Client: The target is an ABC-2 type transport system ATP-binding protein from Bacillota: MNALEIKNLTKVFDKVTPIKNLNLSVKTGNIFGFLGKNGAGKTTTLKMITGLIKPTSGDIFIKDKKVILGGGTTNCHIGFLPDVPEFYGYMTPREYLKLSGELYGMNSRHINERSQDLLNLVGLDGVNSNRRIGGFSKGMKQRLGIAQALIHNPELILLDEPTSALDPVGRREILDIISSLNHKHTVIFSTHILSDVERICDTIGVLNEGSLSLEGSIEDIKQIYSSQNLKVQILEKDHLKEILKAFSAFDTVKNIRLTDDTLMIYSNNIALCSRNICSFLNNKGLTLKHLEIYECNLEEVFMEVIKNE

The starting design is a 67-residue minibinder: MSKNPLLLFHFFQEVLKEEKKQFKDDPDEKKFFKKLKKILKKLKKYLKKNENPDISFEKLFKKFYKQ

The predicted pose of the binder on its target:
């Protein structure tokens, strides 16, 4: 069952088209990583999911209900953390959570109980109840923002760049909180930071120039792109351009590039490719310095996807 | 009960952003909170009458925050 369905979504602003025929499905209970460069259309997409921005064409469904401008009946199922959440510095955390709960029509007793649970969840339960938000660190503000997004116990949580303004310790702590929401909530986590996605997401979508260039589970993507590659170095560096040309003609070589005097070879048959390389070098009287079979990491997979545009 | 709570949340966020620009030296928390609730109440009444508003957030914000 999908918590979110996006069908043929396009958004045009005058001469810019940040979203071009986007299709996306997010399964209930999953943490979905929405990865892309700043300006790739992530925030625009999140705003369309909330009904704040109307798409130029296409449709968005939350639990089979169509999203409309203004949010309609889907808004009560969504929690949202913007990139930079705003707090009035003279308020206490409970005052902010009370205001948020009132927006969702919750009564005071329910708000009080939820607020205590949420402050515990985000690690703010030890903060003096009279402490004003103006004295909070950026990390404490983000934690409060997550608590605020959760006050009404939404089915779908949208987190826009929740770690981007934090130091490494604060970033890990926020990721741990988000990870703890798995199975209880469906989470869409926007980021430009690949390691955040790797750490906590079940599935990802890479947004590049308005469309998804890659989508799937982290493990499936690693398996599909976990090609065995060869690193090859020779001592006779002045022959590297000749070798590059020769190796690129091998049937077993699907792609080859030269980086820092190292030939990086993608092959459909590593064993045969290795033997062909060694045979060629021997016939030419060239000296093999290094031959290594290695697997691409996820960063290399994403760089390959972005490069192919 | 509000039908458009995220839109109200976005208003809340934008009001806070604008108040920080204008009232750096106006610390009256109770006055601010009362003003905010009044704005949100007016917006709730508008949205109840206009279930499918054909007006951008920017126009709604100008209408209810400034006016």
């Amino acid at each position: 069952m999908n918590a979110l369905e996006i069908k043929n979504l396009t958004k045009v602003f005058d001469k810019v088209t940040p979203i071009k025929n986007l299709n996306l499905s997010v399964k209930t209970g999953n943490i979905f990583g929405f990865l892309g460069k700043n300006g790739a259309g992530k925030t625009t997409t999140l705003k369309m999911i909330t009904g704040l921005i109307k798409p130029t064409s296409g449709d968005i469904f939350i639990k089979d209900k169509k999203v409309i401008l203004g949010g309609g009946t889907t808004n009560c199922h969504i929690g949202f953390l913007p990139d930079v959440p705003e707090f009035y510095g003279y308020m206490t955390p409970r005052e902010y959570l009370k205001l948020s709960g009132e927006l969702y029509g919750m009564n005071s007793r329910h708000i009080n109980e939820r607020s205590q649970d949420l402050l515990n969840l985000v690690g703010l339960d030890g903060v003096n109840s009279n402490r004003r938000i103006g004295g909070f660190s950026k990390g404490m503000k983000q934690r409060l923002g997550i608590a605020q997004a959760l006050i009404h116990n939404p089915e779908l949580i949208l987190l826009d760049e929740p770690t981007s303004a934090l130091d490494p310790v604060g970033r890990r702590e926020i990721l741990d909180i988000i990870s703890s929401l798995n199975h209880k909530h469906t989470v869409i986590f926007s980021t430009h930071i690949l390691s955040d996605v790797e750490r906590i997401c079940d599935t990802i979508g890479v947004l590049n120039e308005g469309s998804l260039s890659l989508e799937g589970s982290i493990e499936d993507i690693k398996q599909i792109y976990s090609s065995q590659n060869l690193k090859v170095q020779i001592l006779e560096k002045d022959h590297l351009k000749e070798i590059l040309k020769a190796f690129s003609a091998f049937d077993t070589v699907k792609n080859i590039r030269l980086t820092d005097d190292t030939l990086m070879i993608y092959s459909n048959n590593i064993a045969l490719c290795s033997r062909n390389i060694c045979s060629f070098l021997n016939n030419k009287g060239l000296t093999l310095k290094h031959l290594e079979i290695y697997e691409c990491n996820l960063e290399e997979v994403f760089m390959e996807v972005i490069k192919n545009e | 009960m509000s039908k458009n709570p995220l839109l109200l949340f976005h208003f809340f966020q934008e009001v806070l952003k604008e108040e920080k620009k204008q009232f750096k030296d106006d610390p009256d928390e109770k006055k601010f909170f009362k003003k905010l609730k009044k704005i949100l109440k007016k917006l709730k009444k508008y949205l109840k009458k206009n279930e499918n508003p054909d007006i951008s957030f920017e126009k709604l914000f100008k209408k209810f925050y400034k006016q």

Where does it sit?

Consultant: Its first helix lies across a largely hydrophobic target surface that includes Leu52, Phe80, Leu99 and Leu103. Its first two helices meet the target loop from Glu86 to Met91, and its own loops lie near target Ile68 to Gly72. All structures and changes in binding here are computed, not measured.

Client: The first trial is Leu6→Thr/Glu51→Phe. Binder Leu6 rests against target Thr50, Asn75, Ile78 and Phe80, while Glu51 grazes target Ile68. What happens?

Consultant: The pair ranks lower than the starting design, which remains the incumbent. Thr6 hydrogen-bonds to target Asn75 but loses Ile78 and Phe80, and Phe51 meets target Leu69. The new contacts may not repay the lost hydrophobic packing.

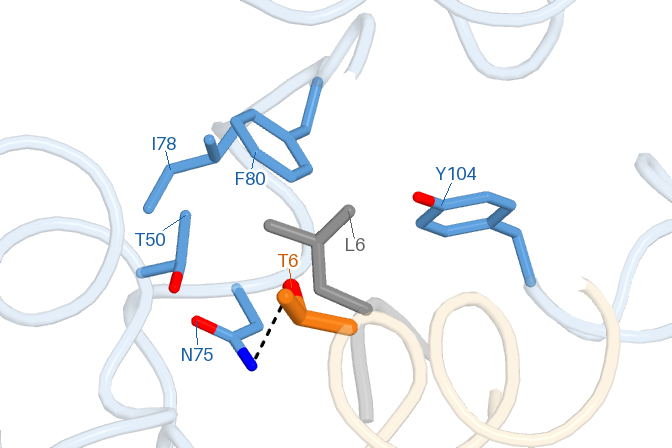
Binder Leu6→Thr near target Thr50, Asn75, Ile78 and Phe80, with the old side chain gray, the new one orange and target residues blue. Only one of the repeated predictions is pictured each time, with dashes for its possible hydrogen bonds; the text follows the consensus of the predictions, so the two can differ.

Client: What about Leu16→Glu? That leucine lies against target Glu86, Phe87 and Tyr88.

Consultant: It is predicted to impair binding severely, and no reliable pose emerges. Partly burying a negative charge beside target Glu86 is a likely cause.

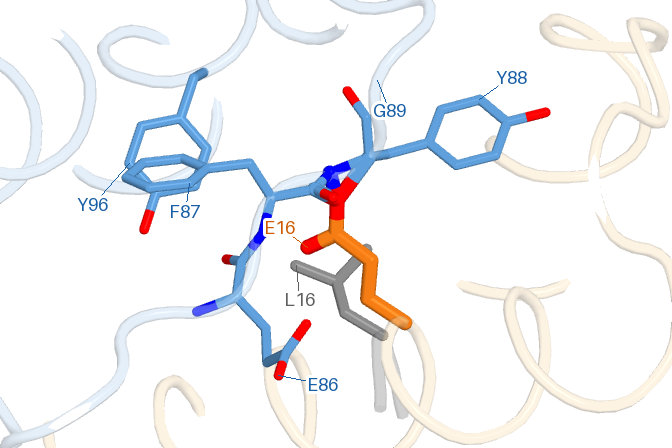
Binder Leu16→Glu beside target Glu86, Phe87 and Tyr88.

Client: And Asn4→Leu/Pro5→Ile? Asn4 skims target Gly70 to Gly72 and Asn75, and Pro5 sits against target Asn75 and Tyr104.

Consultant: This ranks far lower, with no dependable placement on the target. The new side chains may fit poorly there, but this trial cannot separate their effects.

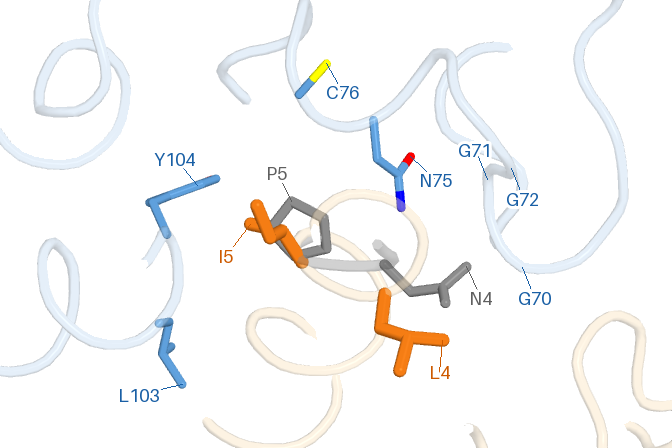
Binder Asn4→Leu/Pro5→Ile near target Gly70, Asn75 and Tyr104.

Client: What does Asn4→Leu do alone, beside those same target glycines?

Consultant: It is expected to give a weaker binder. Leu4 contacts target Gly70, while binder Phe9 loses target Pro82 and binder Phe32 loses target Tyr88. A polar side chain may suit that exposed backbone better. The milder loss suggests that Ile5 adds harm in the pair.

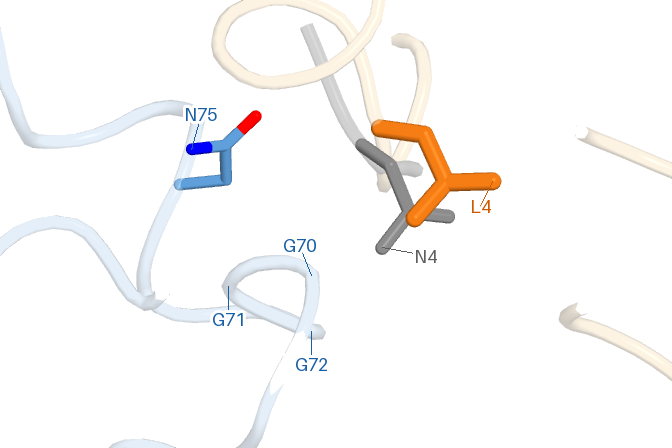
Binder Asn4→Leu beside target Gly70, Gly71, Gly72 and Asn75.

Client: Next is Leu16→Ile/Asp54→Glu. Leu16 touches target Glu86 to Tyr88, and Asp54 has no steady partner.

Consultant: The pair is predicted to improve binding greatly and becomes the incumbent. Ile16 keeps the same partners, and Glu54 forms a salt bridge with target Lys54. Binder Glu19 and Glu29 gain hydrogen bonds to target Tyr88 and the Gly89 backbone, respectively. Glutamate's longer reach and isoleucine's shape could both help, so neither gets sole credit.

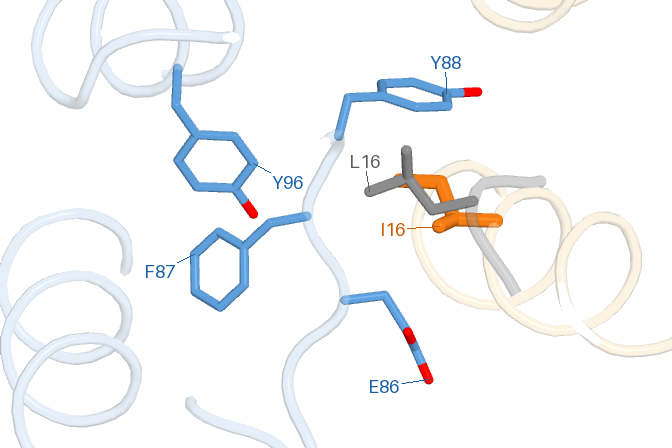
Binder Leu16→Ile near target Glu86, Phe87, Tyr88 and Tyr96.

Client: How about Leu8→Arg/Glu29→Asp? Leu8 brushes target Leu103. Glu29 lies against target Tyr88 and Tyr90 and hydrogen-bonds to the backbone of Gly89 and Tyr90.

Consultant: That ranks far below the incumbent, and its position is uncertain. Aspartate may be too short for those bonds, or arginine may be unwelcome beside a hydrophobic patch.

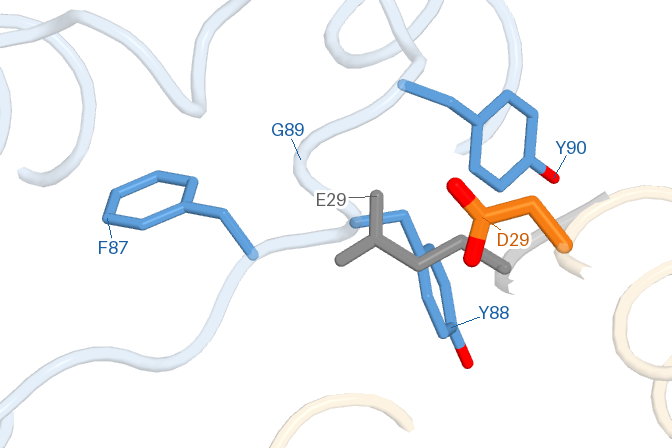
Binder Glu29→Asp beside target Tyr88, Gly89 and Tyr90.

Client: And Ser2→Phe/Phe32→Leu? Ser2 only just reaches target Leu103, as Phe32 does target Tyr88.

Consultant: This is expected to be a stronger binder, and both mutations carry forward. Phe2 settles against target Gly105, while Leu32 stays in light contact with target Tyr88. The added aromatic packing is a plausible reason, though it is not isolated.

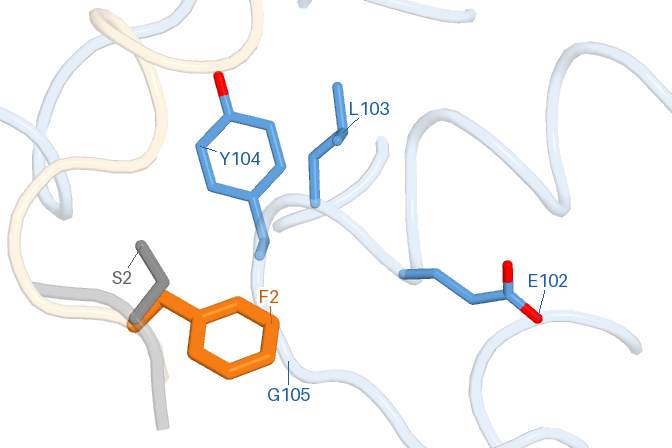
Binder Ser2→Phe near target Leu103, Tyr104 and Gly105.

Client: What of Phe33→Leu? The ring contacts target Tyr88, Met91 and Leu99.

Consultant: Predicted binding is about the same, so the incumbent stays. Leu33 keeps target Tyr88 and Met91 and trades Leu99 for Tyr90. Either hydrophobic side chain seems adequate.

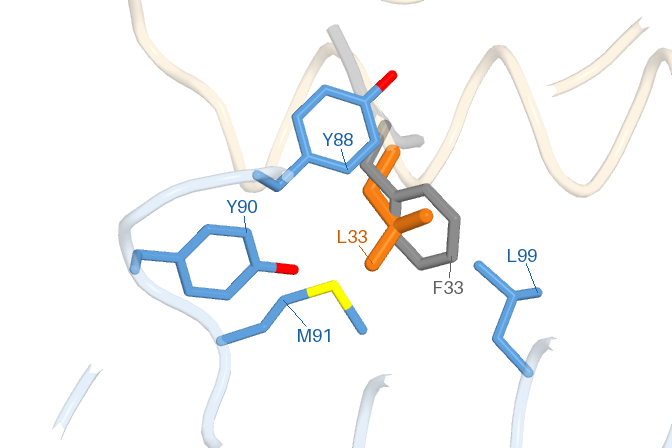
Binder Phe33→Leu among target Tyr88, Tyr90, Met91 and Leu99.

Client: And Leu8→Pro/Phe9→Pro? Leu8 grazes target Leu103, and Phe9 rests on target Pro82 and Gln148.

Consultant: A much weaker binder is expected. The pose shifts, putting Pro8 against target Asn75 and Tyr104, and Pro9 against target Ser100, Leu103, Tyr104 and Gln148. Binder Leu6 loses target Thr50 and Asn75. Prolines cannot donate backbone hydrogen bonds, so they probably distort the first helix.

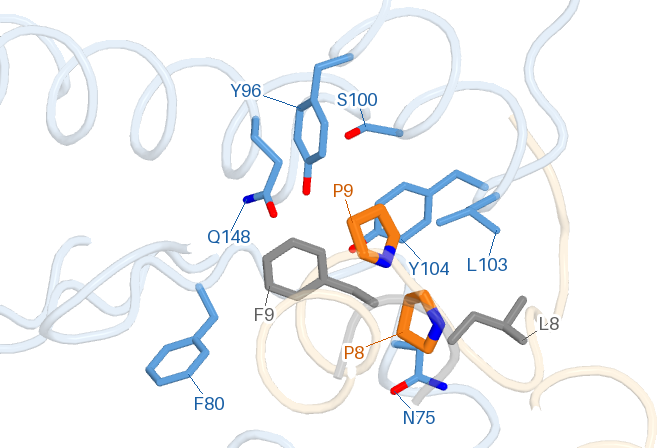
Binder Leu8→Pro/Phe9→Pro near target Asn75, Leu103, Tyr104 and Gln148.

Client: How does His10→Thr/Pro53→Tyr fare? His10 lies on target Leu52 and Phe80, and Pro53 skims target Ile68 and Leu69.

Consultant: It ranks about level and is not kept. Thr10 holds target Leu52 but loses Phe80, and Tyr53 remains peripheral. New hydrogen bonds from binder Lys3 and Asn4 may offset the loss.

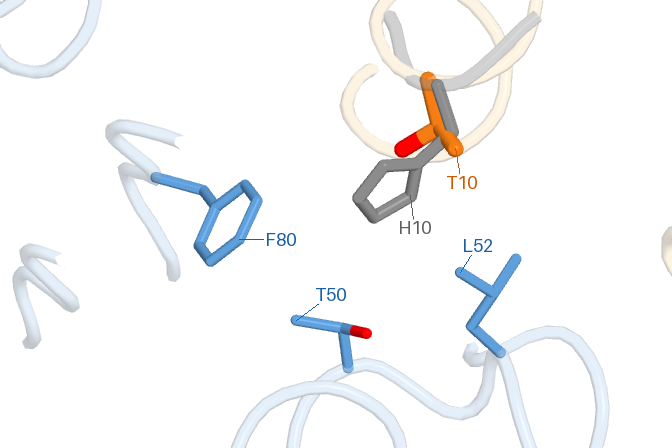
Binder His10→Thr beside target Thr50, Leu52 and Phe80.

Client: What about Ile55→His? Its backbone hydrogen-bonds to that of target Leu69 and Gly70.

Consultant: The ranking is essentially unchanged, and Ile55 stays. His55 makes the same bonds, which presumably depend little on the side chain.

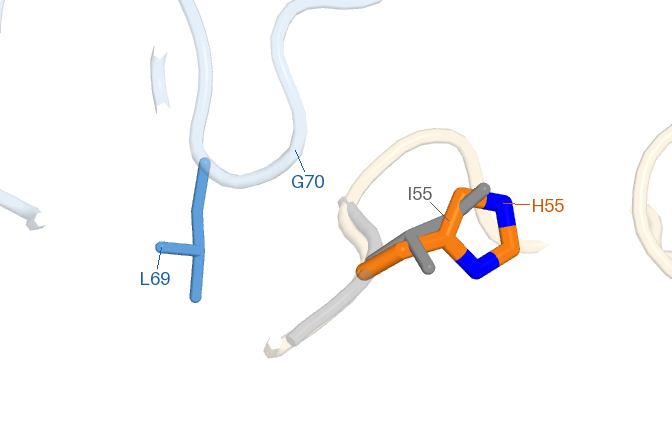
Binder Ile55→His beside target Leu69 and Gly70.

Client: And His10→Leu/Glu29→Ala? His10 touches target Leu52 and Phe80, while Glu29 holds the target loop at Tyr88 to Tyr90.

Consultant: Together they are predicted to impair binding sharply, leaving no trustworthy pose. Alanine cannot make glutamate's side-chain hydrogen bonds, which is a plausible cause, but Leu10 may contribute.

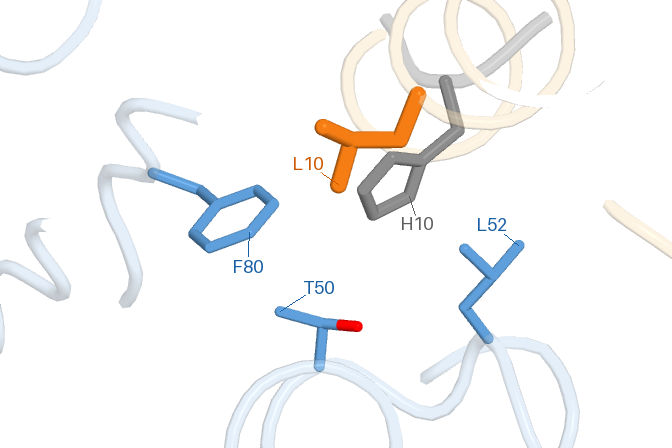
Binder His10→Leu near target Thr50, Leu52 and Phe80.

Client: What does Pro5→Gly do? In the incumbent, Pro5 contacts target Asn75, Cys76 and Tyr104.

Consultant: It ranks higher and becomes the incumbent. Gly5 merely brushes target Leu103 and Tyr104, but binder Phe2 gains packing and a backbone hydrogen bond with target Tyr104, and binder Met1 reaches target His152. A small, flexible residue probably lets the N-terminus settle, which would also fit the poor showing of bulky Ile5.

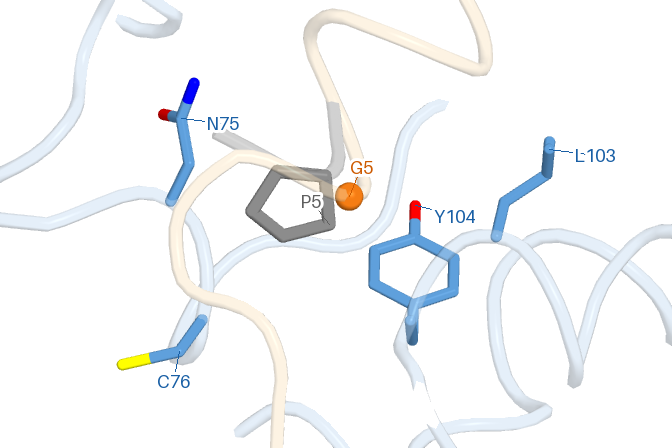
Binder Pro5→Gly near target Asn75, Cys76, Leu103 and Tyr104.

Client: And Glu29→Pro/Ile55→His? Glu29 contacts target Tyr88 to Tyr90, and Ile55 pairs with the backbone of target Leu69 and Gly70.

Consultant: This is predicted to impair binding, so the incumbent stands. His55 keeps its backbone bonds, whereas Pro29 retains only packing against target Tyr90. Since Ile55→His alone is neutral in an earlier incumbent, Pro29 is the likelier cause.

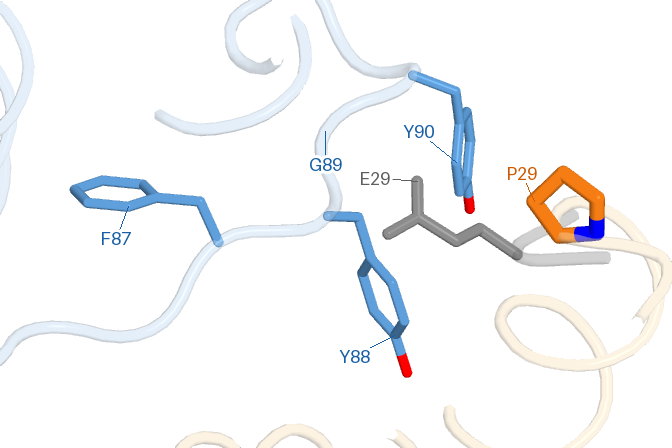
Binder Glu29→Pro beside target Tyr88, Gly89 and Tyr90.

Client: Which design is best overall?

Consultant: The one carrying Ser2→Phe/Pro5→Gly/Leu16→Ile/Phe32→Leu/Asp54→Glu, which ranks far higher than the start and has a confidently predicted interface: MFKNGLLLFHFFQEVIKEEKKQFKDDPDEKKLFKKLKKILKKLKKYLKKNENPEISFEKLFKKFYKQ

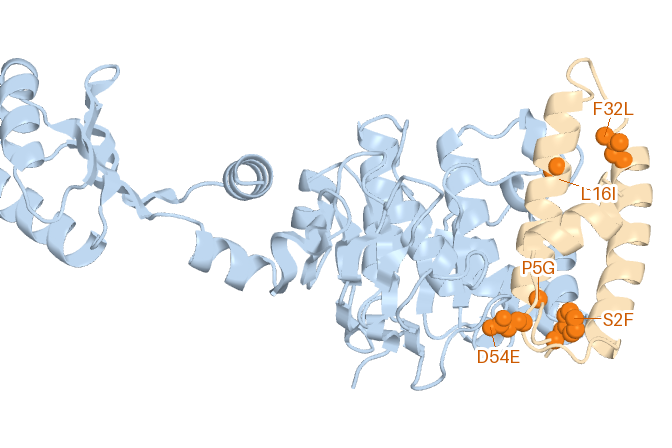
The whole final complex, with the target pale blue, the binder pale orange and side chains that differ from the start as orange spheres.

Client: So what does this target want from a binder?

Consultant: The predictions favor a hydrophobic face, with binder Leu6, Phe9, Phe12 and Ile16 running from target Thr50 and Ile78 to Tyr88, backed by phenylalanine or leucine at binder position 33. Polar contacts surround it: binder Glu19 with target Tyr88, binder Lys20 with target Glu86, binder Glu29 with the backbone of target Gly89 and Tyr90, and binder Glu54 with target Lys54. They also favor glycine at binder position 5, with Phe2 lying against target Tyr104, while binder position 55 contributes through its backbone.

In the binder, they disfavor a negative charge at 16, leucine at 4, especially with isoleucine at 5, and paired prolines at 8 and 9. Leu6 and Glu29 look worth keeping too, since every trial replacing either ranks lower, though always alongside another mutation.